The nanobody covered a patch of the phosphatase KdsC (3-deoxy-D-manno-octulosonate 8-phosphate phosphatase) made of helices and adjoining loops. This surface offered small hydrophobic side chains, scattered charges and a stretch of accessible backbone.

Target sequence: MITEKLKKIKLVITDIDGVLTDGLLHYDANGEAIKSFHVRDGLGIRMLIESGIQVAVLSGRDSSILRKRIADLKISHFILGKLEKESACFQLMQQNNVAAEETAYIGDDSVDLPAFAVCGLSFTVADAPQYVKTCADYVLQLGGGKGAFREMSDMILEAQGKSEVYATAKGFLKTVEKMTQ

Starting nanobody: EVQLLESGGGEVQPGGSLRLSCAASGFPFRYNAMSWYRQAPGKQREWVSYIKYSGITDYAESVKGRFTISRDNAKNTLYLQMSSLRAEDTAVYYCAKETLVRTSGGDDVPLAVWGQGTLVTVKP

Structure prediction before any mutation:
């Protein structure tokens, strides 16, 4: 049952391009100029962290744009510029002292398949290629950059009995109070 | 084309053992989680067990401690070792390659490829 697997999650590892973004790269003559991130995904990341679930970024790309977003979201664990994701997932698990069955991974493309194979629970987005979808444990209803991460983070928090952080005004304000302290 | 071919079913006495096999082809077996399901006559197909490449496994509570799932990635073969069999284990057993998809109604449904199944009969 997916609910029992969701209850075990202590670490979420996320790709960026095609997951937190829609997969478009916005270039000018100097290279990538802009990334567009969804505000609901950003809040989802913060709510996981404030609820005691660690979040890590694993990306084949490394840019000042990405590093700024990571810093703004207060994400303390990341591996950037690495295409080989199997060993990177084990490294992040080790750094966070979590088992594979306590680790969720979200990705959208072929580069993510080795991560899907080694993490306890794997998610992909609605607009991922079919061959990626068949390898993931769960296909989300929302697309990359369109709230897919938030859909997953809400599922995790609900399964762990922590939906109050996003589902009620009182629970949300209590969570915000912790963020500002 | 994805193909899953189950074998190893048969009749067995209560308390007995069987080993089911599933030969897989047409996809990168290593990167796919594999499952066993079963369906008794007139009942819905129910999940039995799950295994990933990394060795992560899980079992339905009704079979935990009696069934062991394993895989041989070099042979693209999935196994289910069944022991301490009971009458309620009588079913057609299916090998599956699956992903869950949430419907617009909020239910999770399998998006799966199944084999043809192999019948296990535990005599009364």
């Amino acid at each position: 049952m997916i609910t029992e697997k969701l209850k075990k999650i202590k670490l979420v590892i996320t790709d960026i391009d095609g997951v937190l973004t829609d997969g478009l790269l916005h270039y000018d003559a100097n290279g990538e100029a802009i990334k567009s991130f969804h505000v609901r995904d950003g809040l989802g990341i913060r709510m996981l962290i404030e609820s005691g679930i660690q979040v890590a970024v694993l990306s084949g790309r490394d840019s000042s744009i990405l590093r700024k977003r990571i810093a703004d979201l207060k994400i303390s664990h990341f591996i950037l510029g690495k295409l080989e994701k199997e060993s990177a997932c084990f490294q992040l698990m080790q750094q966070n002292n979590v088992a594979a069955e306590e680790t969720a991974y979200i990705g959208d493309d072929s580069v993510d398949l080795p991560a899907f194979a080694v993490c306890g629970l794997s998610f992909t987005v609605a607009d991922a290629p079919q061959y990626v979808k068949t390898c993931a444990d769960y296909v989300l209803q929302l697309g990359g950059g369109k709230g897919a991460f938030r859909e997953m983070s809400d599922m995790i928090l609900e399964a762990q009995g922590k939906s109050e952080v996003y589902a009620t005004a009182k629970g949300f304000l209590k969570t915000v109070e912790k963020m500002t302290q | 084309e994805v193909q899953l071919l189950e074998s190893g079913g048969g009749e067995v006495q209560p308390g007995g053992s069987l080993r089911l096999s599933c030969a897989a082809s047409g996809f990168p077996f290593r990167y796919n989680a594999m499952s066993w399901y079963r369906q008794a006559p007139g009942k819905q197909r129910e999940w039995v067990s799950y295994i990933k490449y990394s060795g992560i496994t899980d079992y339905a509570e009704s079979v935990k401690g009696r069934f062991t799932i394993s895989r041989d990635n070099a042979k693209n073969t999935l196994y289910l070792q069944m022991s301490s069999l009971r009458a309620e284990d009588t079913a057609v057993y299916y090998c599956a390659k699956e992903t869950l998809v949430r419907t617009s109604g909020g239910d999770d449904v399998p998006l799966a490829v199944w084999g043809q199944g192999t019948l296990v009969t535990v005599k009364p």

All structures and effects on binding described here were computed, not measured. Numbering runs sequentially along each chain and follows no antibody scheme.

In the starting model, the binder's CDR3 ran along target residues K133 to Q141. CDR2 reached target D137 and its surroundings, while CDR1 met target E86, L113, P114 and C135. Each variant was compared with its parent, the best design up to that point.

T103I, in CDR3, was predicted to destabilize the complex. In the parent, T103 had a backbone hydrogen bond with target Q141, but the variant could not be placed reliably on the target. A side-chain swap need not break a backbone bond, so the contacts left the loss unexplained. The edit was dropped.

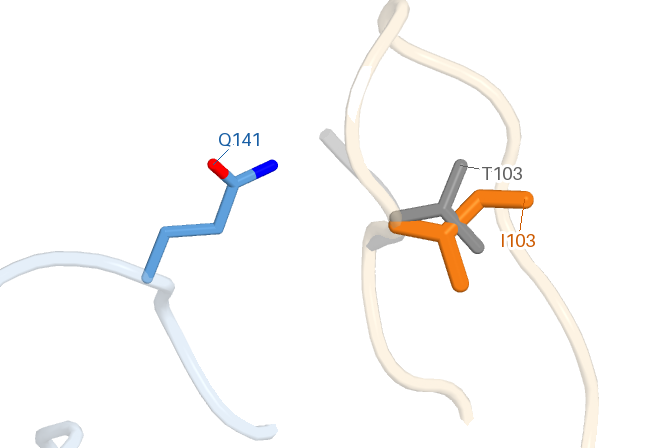
T103I beside target Q141, with the old side chain in gray, the new one in orange and the target in blue. These views use one predicted model apiece and draw its polar contacts as dashes; the text goes by what most predictions agree on, which may be fewer bonds.

L100Y, also in CDR3, was expected to hurt. The leucine lay against target I2 and Y138, and its backbone paired with those of target D137 and V139. With tyrosine, no dependable binding mode emerged. The larger, rigid ring may not have fitted while that pairing held, and leucine stayed.

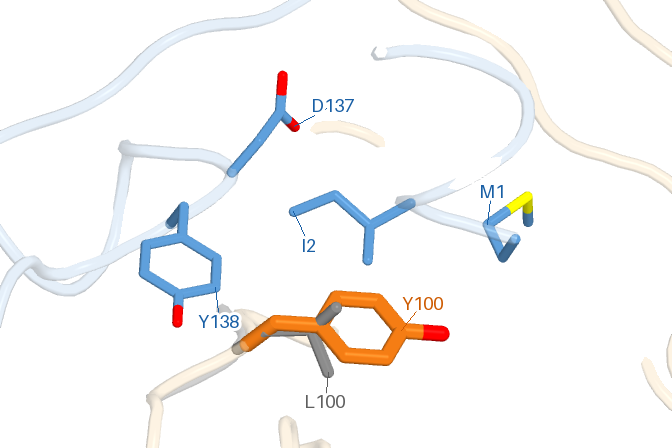
L100Y with target M1, I2, D137 and Y138.

With S104Q, the modelled interaction was essentially unchanged. Serine at this CDR3 position only grazed target Q141, and so did glutamine. The longer polar side chain found no new partner, and the parent was retained.

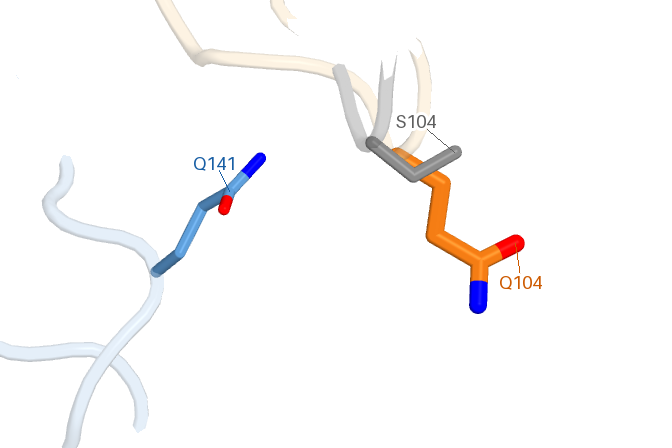
S104Q next to target Q141.

The CDR2 edit I56L made the modelled interaction weaker. Isoleucine had rested on target A100, whereas the leucine variant's placement was uncertain. The two residues match in size and differ in branching, which suggested that shape mattered here. The edit was not kept.

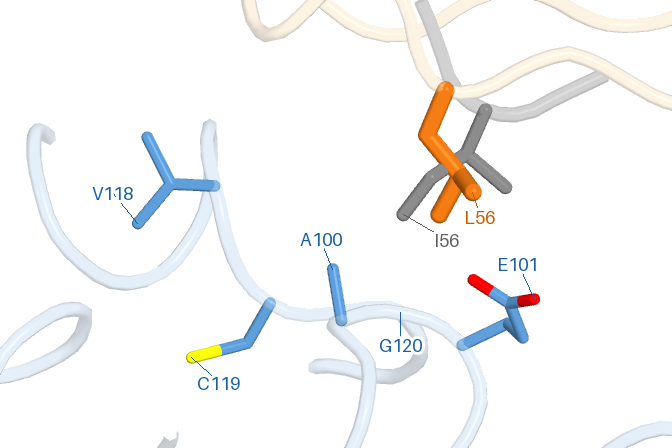
I56L among target A100, E101, V118, C119 and G120.

Y50K, in CDR2, was predicted to be damaging. The tyrosine leaned on target K5 and hydrogen-bonded to target D137. Lysine could in principle have paired with the aspartate, but the model settled on no clear arrangement. Losing the ring and bringing a positive charge near target K5 were plausible causes. Tyrosine remained.

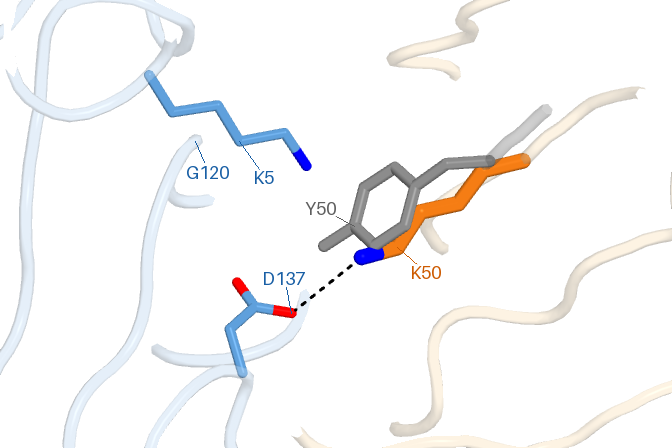
Y50K with target K5, G120 and D137.

Together, N32W in CDR1 and S104Y and L111T in CDR3 were expected to hurt. In the parent, N32 sat against target C135, while S104 and L111 only skimmed target Q141 and Q130, respectively. The variant had no trustworthy fit. The new aromatic rings may have caused crowding, but no edit could be singled out, and all three were discarded.

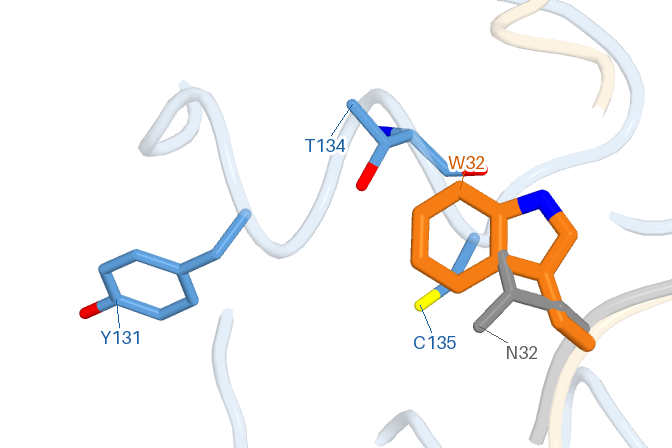
N32W laid onto the parent's pose, with target Y131, T134 and C135.

S104G was predicted to stabilize the complex greatly. Like serine, glycine hardly met target Q141, and the contacts changed elsewhere in CDR3. Binder R102 and T103 lost their backbone hydrogen bonds with Q141, and R102 gained a backbone-to-backbone bond with target V139. Glycine allows backbone angles that serine and glutamine disfavor, so it may have let the loop extend its pairing with the target. This variant became the parent.

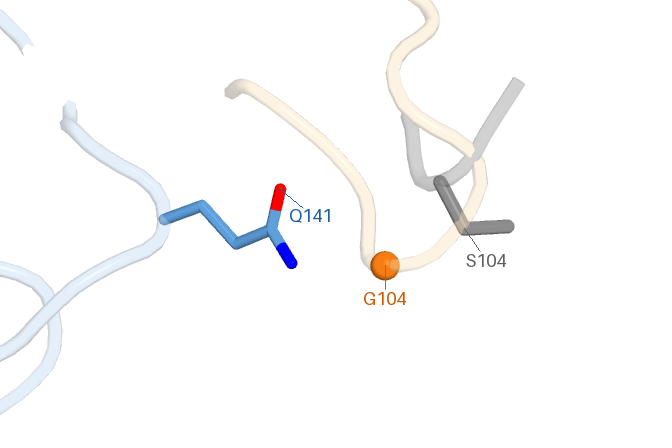
S104G next to target Q141.

Combining K52H in CDR2 with T103V and D108F in CDR3 made the modelled interaction much weaker. K52 had formed a salt bridge with target D137 and hydrogen bonds to the backbone of target F116 and C119. Binder D108 had packed against and hydrogen-bonded to target Y138, while T103 scarcely reached target Q141. No reliable complex was obtained. Histidine is shorter than lysine and mostly neutral, and phenylalanine has no polar group, so either edit could have removed an anchor. The set was rejected with the blame unresolved.

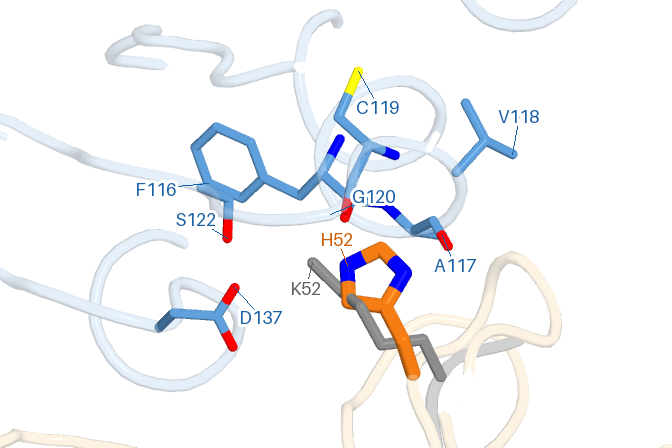
K52H laid onto the parent's pose, with target residues including F116, C119 and D137.

E98V, in CDR3, was predicted to be advantageous. Glutamate had brushed target M1 and A136, and valine brushed only A136, so the contacts did not explain the gain. Removing an unpaired charge from the edge of the interface may have lowered the cost of shedding water. The edit was carried forward.

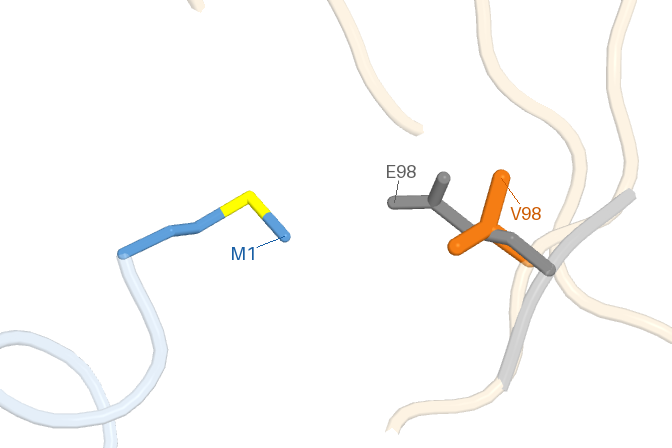
E98V near target M1.

Y31F, D58E and G105N were jointly expected to help. In CDR1, phenylalanine kept the tyrosine's packing against target L113 and P114. In CDR2, D58 had lacked a steady partner, but the longer glutamate formed a salt bridge with target K8. Position 105 in CDR3 made no lasting contact before or after. The salt bridge was the most visible explanation, although no variant isolated it. All three edits entered the parent.

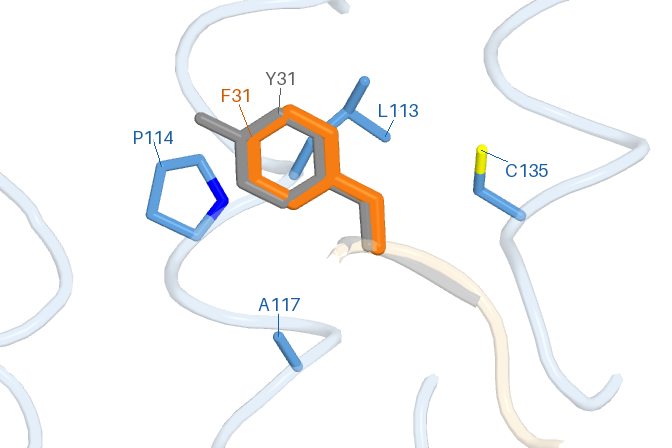
Y31F with target L113, P114, A117 and C135.

The CDR1 edit A33K was predicted to be tolerated, with no net gain. Alanine had only just reached target D137. Lysine formed a salt bridge with it but also came close to the like charge of target K5. Elsewhere, binder Y50 lost its hydrogen bond to D137, and binder R102 gained a salt bridge with target E151. These changes apparently cancelled, and the parent stood.

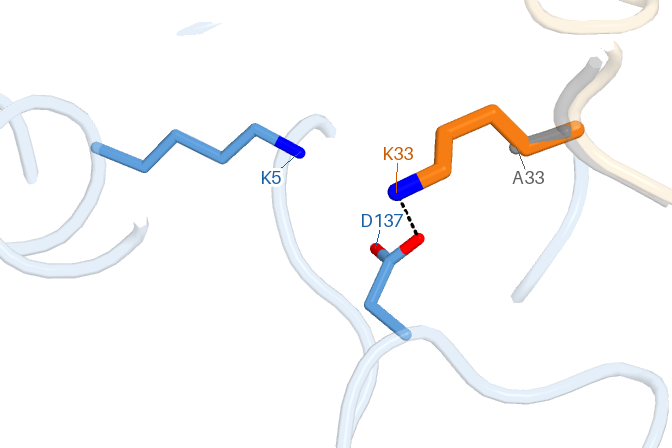
A33K with target K5 and D137.

A variant with A33R, I56V and K97L, one edit in each CDR, was predicted to destabilize the complex severely. In the parent, A33 lay near target D137, I56 covered target A100 and E101, and K97 hydrogen-bonded to the backbone of target T134. The new contacts could not be established. Leucine could not supply that side-chain bond, valine offered less surface, and arginine may have been repelled by target K5, but their effects were not separable. None was kept.

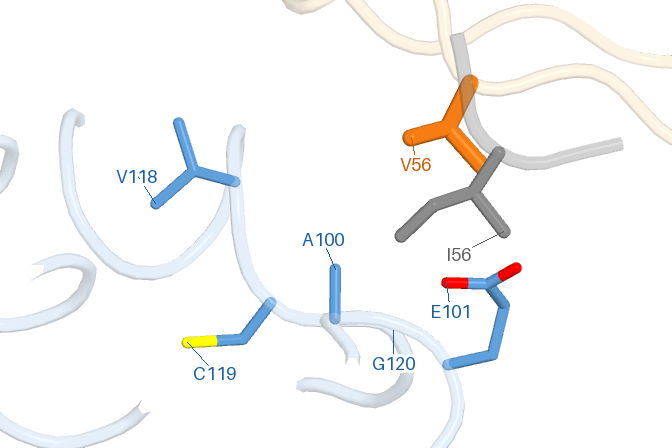
I56V among target A100, E101, V118, C119 and G120.

The modelled interaction became much weaker with T99N in CDR3. Threonine had hydrogen-bonded to the backbone of target K133, T134 and A136 while nestling against A136. Asparagine kept the bonds to T134 and A136, lost the one to K133 and shifted its packing to T134. A new hydrogen bond from binder Y50 to target K5 did not compensate. The site appeared to suit threonine's compact pairing of hydroxyl and methyl groups, and T99 was retained.

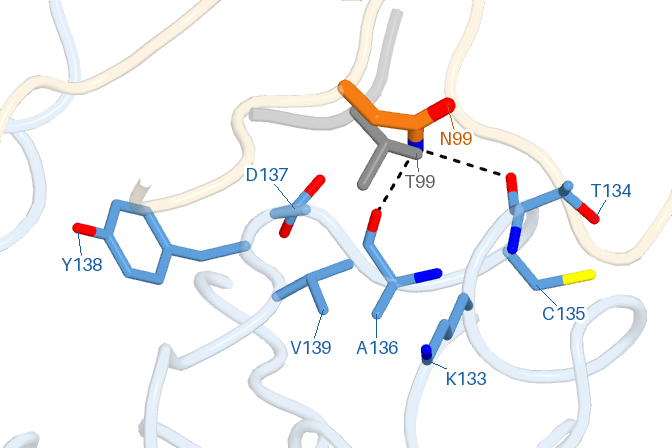
T99N along target residues K133 to V139.

R30F in CDR1, K52P in CDR2 and D108W in CDR3 were together predicted to be highly damaging. They removed the side chains that formed salt bridges with target E86 and D137 and hydrogen bonds with target F116, C119 and Y138. The variant found no convincing position on the target. Proline may also have distorted CDR2, though the cost of each edit remained unknown. The parent was unchanged.

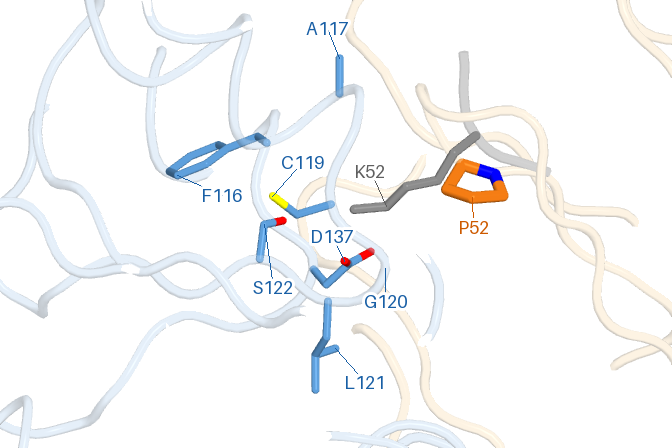
K52P laid onto the parent's pose, with target residues including F116, C119 and D137.

The CDR3 edits K97L, V98M and L100H were expected to hurt badly as a group. In the parent, K97 bonded to the backbone of target T134, V98 lightly touched target A136, and L100 lay against target I2 and Y138. The variant's binding geometry was unresolved. A poor fit for a polar ring at position 100 would have been consistent with L100Y, but the other edits could also have contributed. They were all set aside.

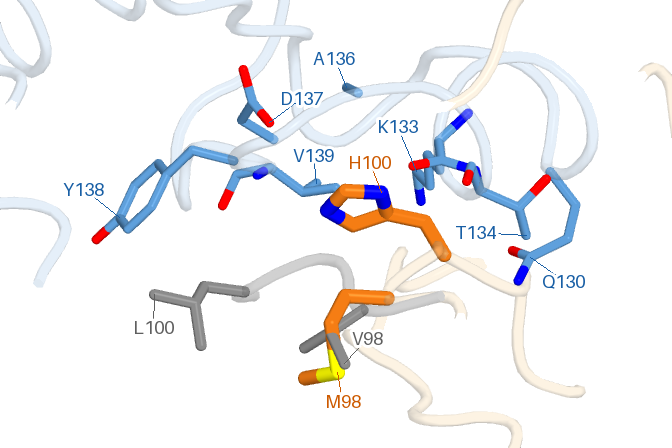
L100H and V98M laid onto the parent's pose, with target residues including A136, D137, Y138 and V139.

The best design overall carried Y31F, D58E, E98V, S104G and G105N. It was predicted to form a far more stable complex than the starting nanobody, and its interface was modelled with confidence.

Final nanobody: EVQLLESGGGEVQPGGSLRLSCAASGFPFRFNAMSWYRQAPGKQREWVSYIKYSGITEYAESVKGRFTISRDNAKNTLYLQMSSLRAEDTAVYYCAKVTLVRTGNGDDVPLAVWGQGTLVTVKP

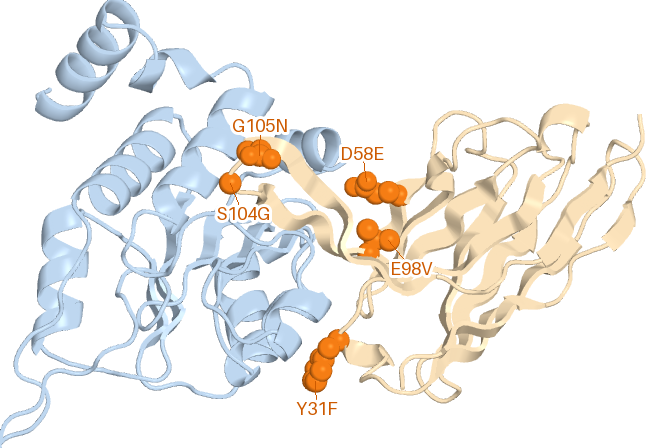
The whole final complex, with the target in pale blue, the binder in pale orange and the side chains that differ from the start as orange spheres.

Overall, the predictions favored a CDR3 that paired its backbone with target D137 and V139. This went with a compact hydroxyl-bearing threonine at binder position 99, an aliphatic leucine at 100, valine over glutamate at 98 and a flexible glycine at 104. In CDR2 they favored tyrosine at 50, for target K5 and D137, and beta-branched isoleucine at 56.

Evidence from grouped edits was less certain. It supported positive side chains at binder positions 30, 52 and 97, aspartate at 108, an aromatic ring at 31 and a glutamate at 58 long enough to reach target K8. The predictions argued against rings at position 100, isoleucine at 103 and replacing several charged anchors with hydrophobic residues. Adding another positive charge near target D137, with target K5 close by, brought no predicted benefit.